How can a binder grip a surface where oily side chains alternate with positive charges and backbone polar groups? Covering the oily parts pays only if the polar groups buried with them find partners. That is the problem posed by this site on a NYN domain-containing protein from an unclassified Nocardioides, and the binder is a nanobody. All structures and outcomes here come from computation, and none is a laboratory measurement.

Target: MRLGVLIHAETVAPESWSPLSTLLAYRGEVSVVHAHADWSAPEVACWLPVLRRHGIQLRHQFRARSSQDPALIALTMDAVELAANGRLDAVVLVGDVGSAMPLLHRLRENGLEVIVAGPPSTPLDIRGACSEFLDLRSLGDGRPGGEPGRHRA

Starting nanobody: QVQLQESGGGLVQAGGSLRLSCAASGRTGGILFMGWYRQAPGKERELVATILEDGGTRYADSVRGRFTIARDNAKNTVYLQMNSLNPEDTAVYYCNALRYGGDDEEVYPYWGQGTQVTVSS

A model of the two together, with the target as the first chain:
Amino acid sequence: MRLGVLIHAETVAPESWSPLSTLLAYRGEVSVVHAHADWSAPEVACWLPVLRRHGIQLRHQFRARSSQDPALIALTMDAVELAANGRLDAVVLVGDVGSAMPLLHRLRENGLEVIVAGPPSTPLDIRGACSEFLDLRSLGDGRPGGEPGRHRA
Amino acid sequence: QVQLQESGGGLVQAGGSLRLSCAASGRTGGILFMGWYRQAPGKERELVATILEDGGTRYADSVRGRFTIARDNAKNTVYLQMNSLNPEDTAVYYCNALRYGGDDEEVYPYWGQGTQVTVSS
């Protein structure tokens, strides 16, 4: 299964990436990883050392006063474009995507599996619409040599 | 493509000061921000300070009030003035730049090769 991963990076602690990437390796081959944020914000700069090790491509949108979440909007457009090119079997949405139900419907209409790795506050309708939900809080630290079956929701 | 060259590292006594420099060359248009990271032996690389094109700055709590980041936009160079150094500041210091990739909203991180700072007690 070929996976495309899209990260709503302003809503995800970078420590979550290593354990998540370990779990995703059991689901398939991760062929693309995009991280969306206003990368001019120093709060996401802590991601940069993590990104060195994983080939993550950064996608940048300035936060504007009139837009509530331009990074999430750009993430949804990116996901739809990746799904349409026919090179993915599944999309993994990482972080707070609680307002993205139209994206989940569109990806499923295009025949993709949808995995959501999100906070425990993720709405039940999102959880019901995705193929799998992974609770980011319960992923452990992902240390090398860790046992894959120890990560429980 | 951006090349980053750090300088100014070395050995210093506790309580002393150093000034690091990082010169950016190549395709330097579109740099979103530059910053300094450090990596002590056995630890993960961590943020020290960042500076935006418009001069906005951010510091890690461990260096706030002791370190100052500054930028000379005409020379595409950032500086890290490190005062009141203590042995816990011993690390390899890496310059970082994040460059805007054009109309597709893509940005690319670039790293220098690092410069050693050693603070002796």

Numbering runs sequentially along each chain, without an antibody scheme. The site spans a loop (target W39 to P42), a helical stretch (A45 to R53) and a strand (L58 to Q61). Each trial is compared with the parent, the best design so far.

Problem: Does E106D disrupt the binder's association with the target?

Solution: Yes, association is predicted to be severely disrupted. In the parent, CDR3 residue E106 rests against target Q57, while the variant has no reliable placement. Aspartate keeps the charge but is a carbon shorter, so reach or local backbone preference may matter.

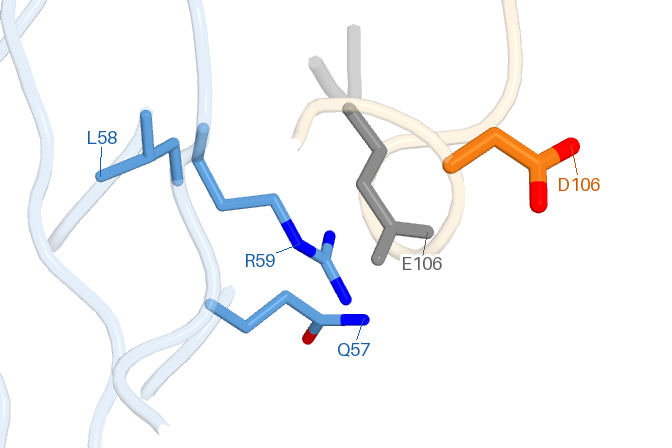
E106D laid onto the parent's pose near target Q57, L58 and R59, with the old side chain gray, the new one orange and target residues blue. The close-ups each come from a single predicted structure, whose polar contacts are dashed; a bond that most other predictions lack is treated as absent in the text.

Problem: Would the T50M variant bind the target more weakly than the parent, or more strongly?

Solution: More weakly, the prediction says. T50 in CDR2 only grazes target P42, and with methionine the model cannot settle on a complex. A long side chain may fit poorly where a short, branched one sat.

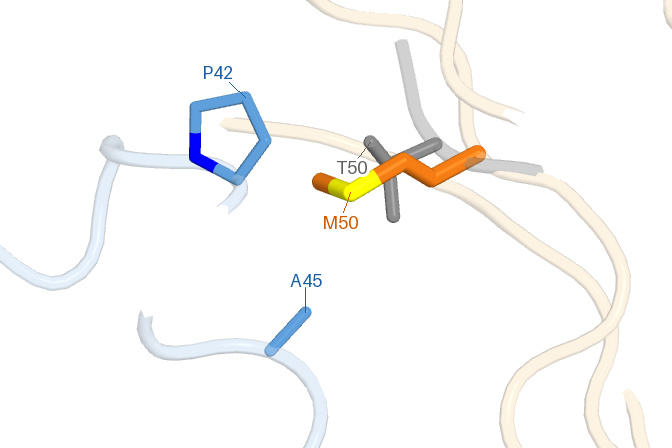
T50M beside target P42 and A45.

Problem: Is the interaction likely to be reinforced by E105G?

Solution: Yes, the model expects reinforcement, and this becomes the parent. CDR3 position 105 makes a backbone-to-backbone hydrogen bond with target H60 both before and after, which needs no side chain. Glycine may let the loop adopt that geometry more easily. The gain comes despite binder D104 now lying near the like-charged target E81.

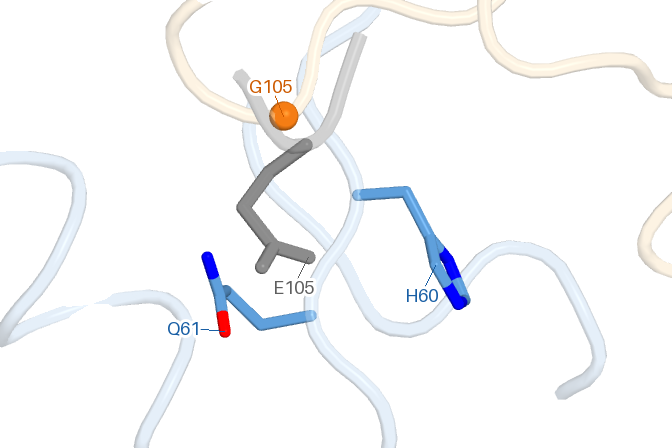
E105G beside target H60 and Q61.

Problem: Does Y100L disrupt association?

Solution: Yes, the computed disruption is severe, leaving no dependable pose. Y100 in CDR3 touches target H60 in the starting design but has no steady partner in this parent, so the contacts do not explain the loss.

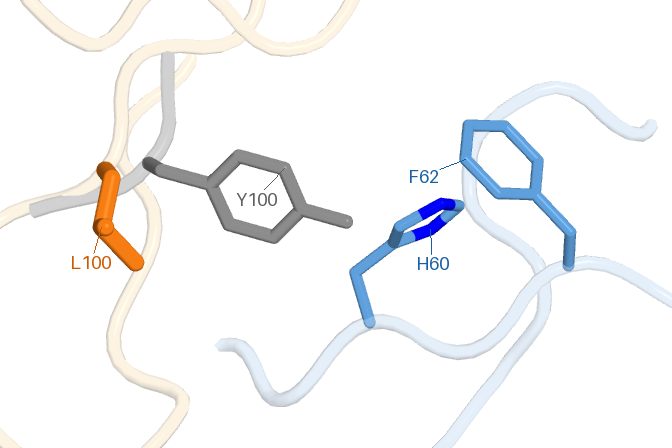
Y100L near target H60 and F62.

Problem: Would the L52F variant bind more weakly or more strongly?

Solution: Far more weakly, by prediction. L52 in CDR2 just brushes target S40, and the variant finds no convincing placement. With these neighbours and this pose, a rigid ring may be hard to accommodate.

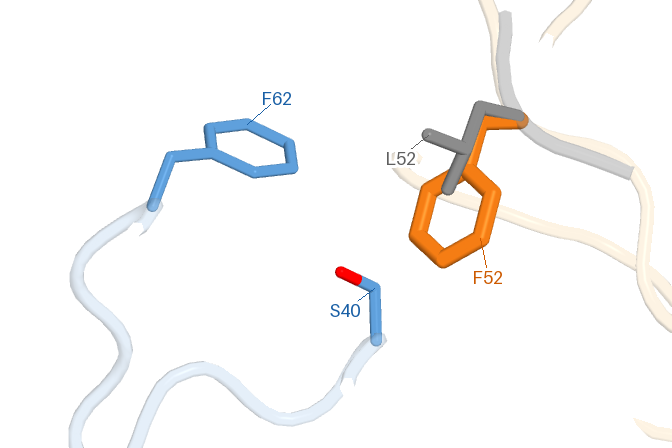
L52F laid onto the parent's pose near target S40 and F62.

Problem: Is the interaction likely to be reinforced by L32Q, F33S, L52N and V107H together?

Solution: No, it is expected to be badly undermined. In the parent, CDR1 residues L32 and F33 cover target H60 and F62, and W39 and S40, respectively; V107 in CDR3 lies against target L58 and H60. No trustworthy complex remains. Making so much oily surface polar is a plausible cause, though no single substitution can be blamed.

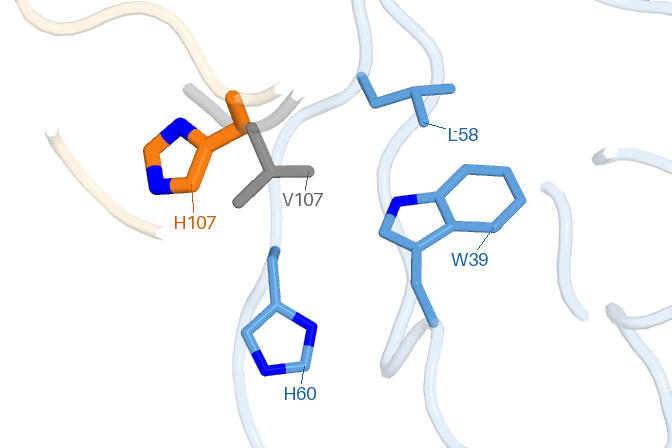
V107H laid onto the parent's pose near target W39, L58 and H60.

Problem: Does P109D disrupt association?

Solution: Yes, severely in the model, which yields no firm pose. P109 in CDR3 leans on target L58. In this arrangement, aspartate would put a charge beside that leucine while removing proline's restraint on the loop.

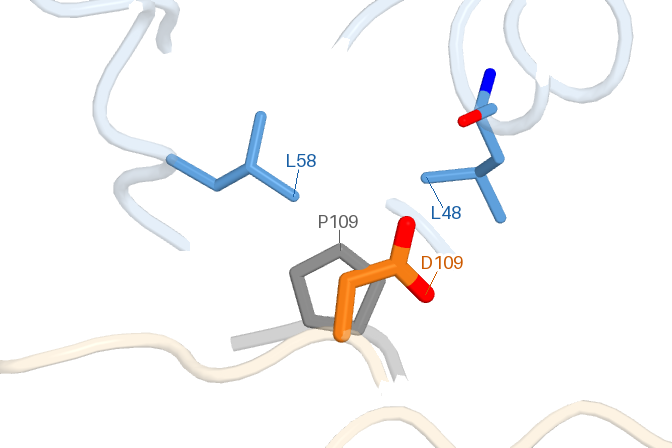
P109D laid onto the parent's pose near target L48 and L58.

Problem: Would a variant with L32D, L52Y, E106W and V107K bind more weakly or more strongly?

Solution: Much more weakly, it is predicted, with no reliable placement. Charges replace binder L32 and V107, which both touch target H60, and large rings replace the lightly engaged L52 and E106. Either burying charge or crowding could be responsible.

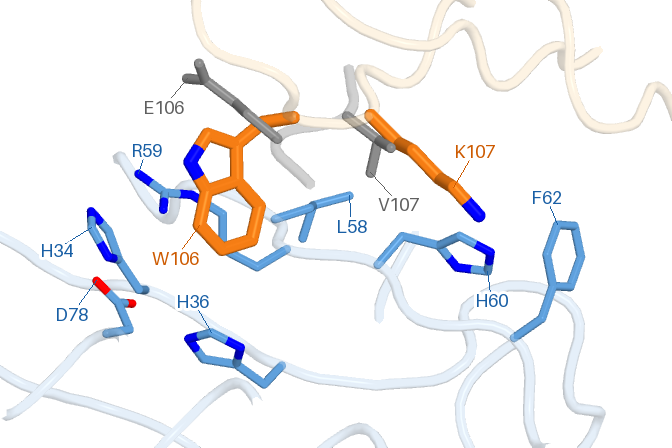
V107K and E106W laid onto the parent's pose near target L58, R59, H60 and F62.

Problem: Is the interaction likely to be reinforced by F33W, G105E, E106D and V107L?

Solution: No, the computation has it heavily undermined, and the pose becomes uncertain. The set enlarges the side chains facing target W39 and L58, undoes the helpful glycine and repeats E106D. Those last two changes were each unfavourable alone, so little can be concluded about the larger side chains.

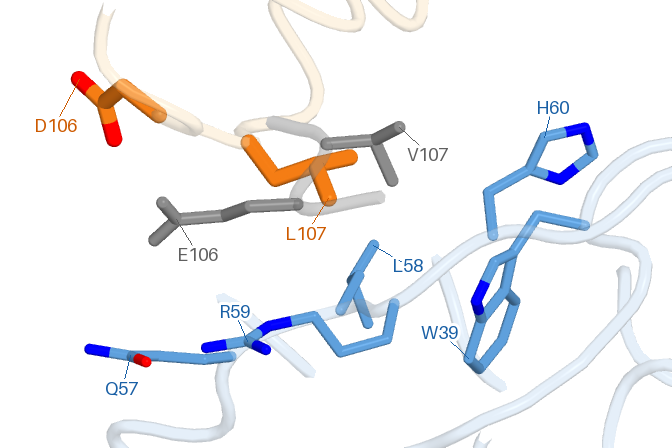
V107L and E106D laid onto the parent's pose near target W39 and Q57 to H60.

Problem: Do L52R, R58K, D104G and V107L disrupt association?

Solution: Yes, the predicted disruption is large. Binder K58, in CDR2, keeps arginine's contact with target P42 but loses its hydrogen bond to the S40 backbone, and binder L32 leaves target H60. Several changes look helpful: binder R52 meets target S40, L107 adds target W39, G104 removes the repulsion with target E81, and binder E44 pairs with target R53. Added contacts evidently need not mean a better fit.

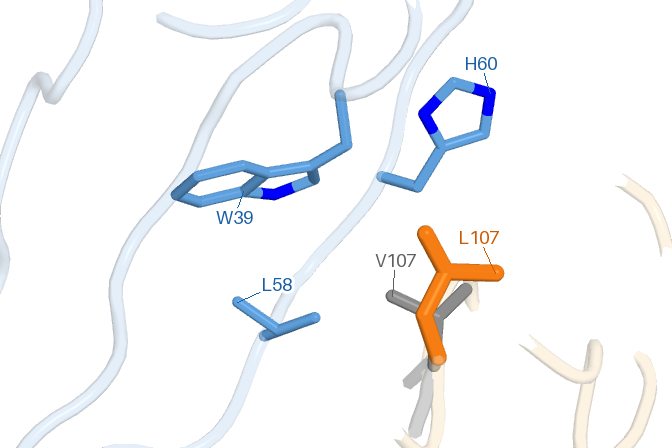
V107L beside target W39, L58 and H60.

Problem: Would a variant with L52F, E53S, R58Y and P109D bind more weakly or more strongly?

Solution: More strongly, the model indicates, and this becomes the parent. The pose shifts. Binder F52 now nestles among target W39, S40, A41, P42 and A45, where leucine only skimmed S40. Binder S53 hydrogen-bonds to the target S40 backbone, a role binder R58 had held, while Y58 lies on target A45 and C46. Binder D109 trades proline's contact with target L58 for a salt bridge to target R52.

In CDR1, L32 takes over target W39 and S40 as F33 moves to target L48. Framework Y37 gives up its bond to the target A45 backbone. L52F and P109D each fared very poorly alone, so their value apparently depends on the combination and its new pose.

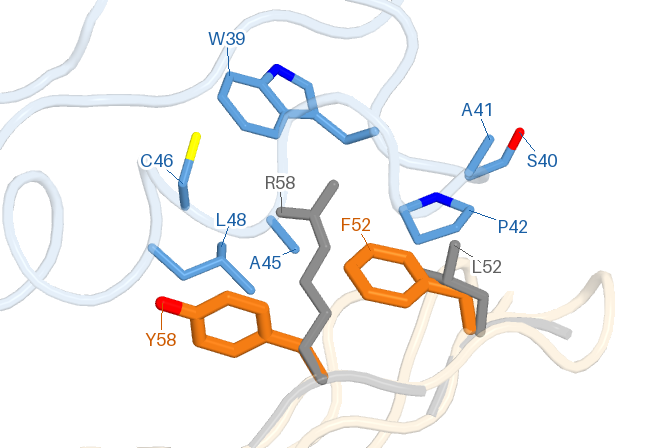
L52F and R58Y, with the old binder laid onto the new pose, near target W39 to P42, A45, C46 and L48.

Problem: Is the interaction likely to be reinforced by F33V?

Solution: No, it is predicted to be undermined. Binder F33 reaches target L48, whereas the shorter valine holds no steady contact. Binder S53 also loses its bond to target S40, and Y58 leaves target C46. A new salt bridge from binder E106 to target R59 does not compensate, suggesting that the ring helps seat neighbouring CDR2.

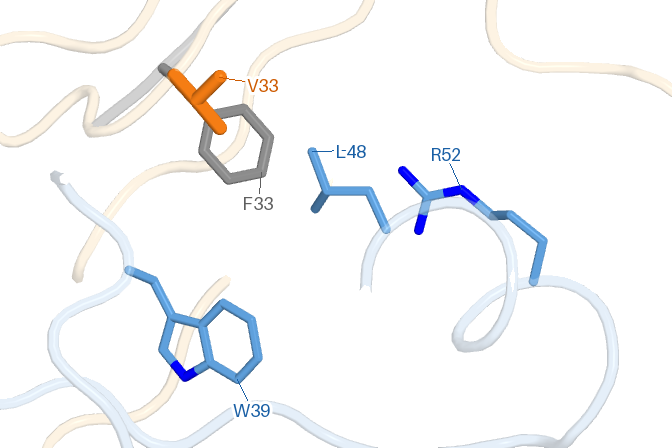
F33V near target W39, L48 and R52.

Problem: Do L32I, F52W, D54E and Y100F disrupt association?

Solution: Yes, greatly, according to the model. Binder I32 lacks leucine's contacts with target W39 and F62. W52 reaches target L48 and hydrogen-bonds to the W39 backbone, but E54 slips off target A41 and S53 loses its bond to target S40. F100 keeps tyrosine's contacts with target H60 and F62. The fit around the target loop seems sensitive to shape, though the culprit is not isolated.

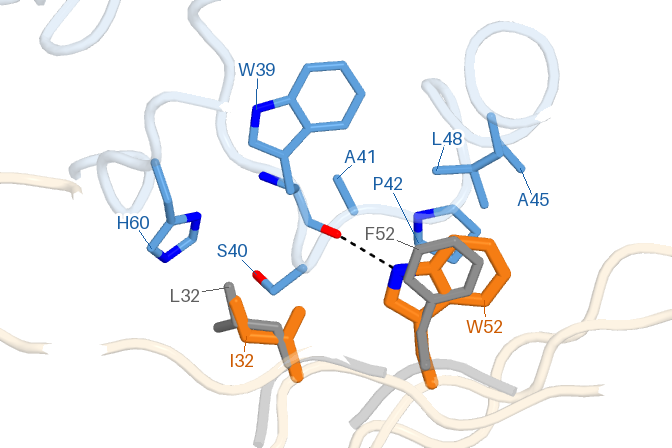
F52W and L32I near target W39 to P42, A45, L48 and H60.

Problem: Would the L98G variant bind more weakly or more strongly?

Solution: Probably neither; the prediction is roughly equal, so the parent stays. L98 in CDR3 only skims target W39, R52 and L58, and glycine has no steady contact. Backbone hydrogen bonds appear from binder D54 to target S40 and from binder V107 to target L58, perhaps offsetting a small loss.

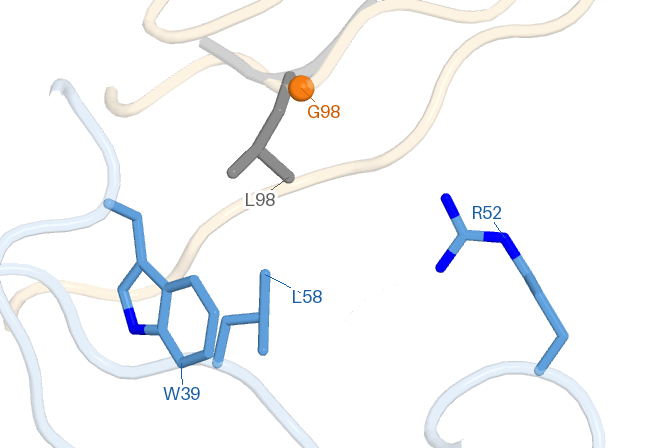
L98G near target W39, R52 and L58.

Problem: Is the interaction likely to be reinforced by F33Y, S53T, Y58F and Y100D?

Solution: No, it is expected to stay much as it is, and the parent is kept. Binder Y33 still covers target L48 and adds a hydrogen bond to target R52, while F58 holds target A45 and C46 without a hydroxyl. However, T53 loses serine's bond to target S40, and D100 keeps target H60 but not F62. Gains and losses may cancel.

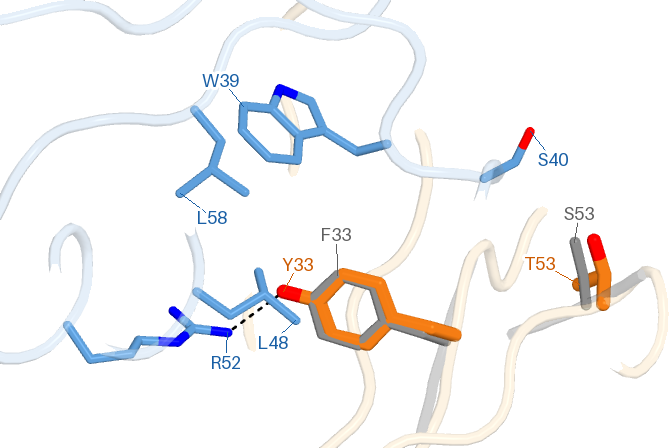
F33Y and S53T near target W39, S40, L48, R52 and L58.

The best design overall carries E105G, L52F, E53S, R58Y and P109D. Its modelled interface is confident, and it is predicted to bind far better than the start.

Final nanobody: QVQLQESGGGLVQAGGSLRLSCAASGRTGGILFMGWYRQAPGKERELVATIFSDGGTYYADSVRGRFTIARDNAKNTVYLQMNSLNPEDTAVYYCNALRYGGDDGEVYDYWGQGTQVTVSS

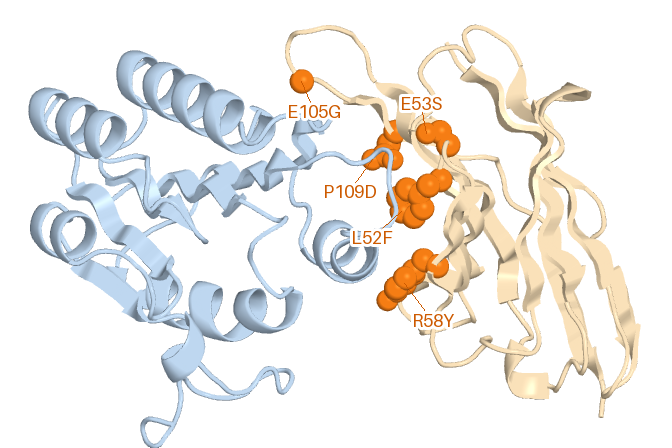
The whole final complex, with the target pale blue, the binder pale orange and side chains that differ from the start as orange spheres.

What, then, does this target want? The predictions favour nonpolar cover over its loop and helix: binder F52 across target W39 to A45, L32 spanning target W39 to F62, and aromatic rings at binder 33 and 58 against target L48 and A45/C46. They favour polar partners beside that cover, with binder S53 bonding to the target S40 backbone, and D109, Y37 and N96 surrounding target R52. Along the target strand, the preferred design has glycine at binder 105 pairing with the H60 backbone, V107 against target L58 and Y100 over target H60 and F62. Binder L98 appears dispensable.

The predictions discourage shrinking F33 to valine and, in the earlier pose, T50M, Y100L and E106D. Sets that make binder 32 and 107 polar or charged also fare poorly. Above all, they favour F52 and D109 in combination with S53 and Y58, and warn against introducing either alone.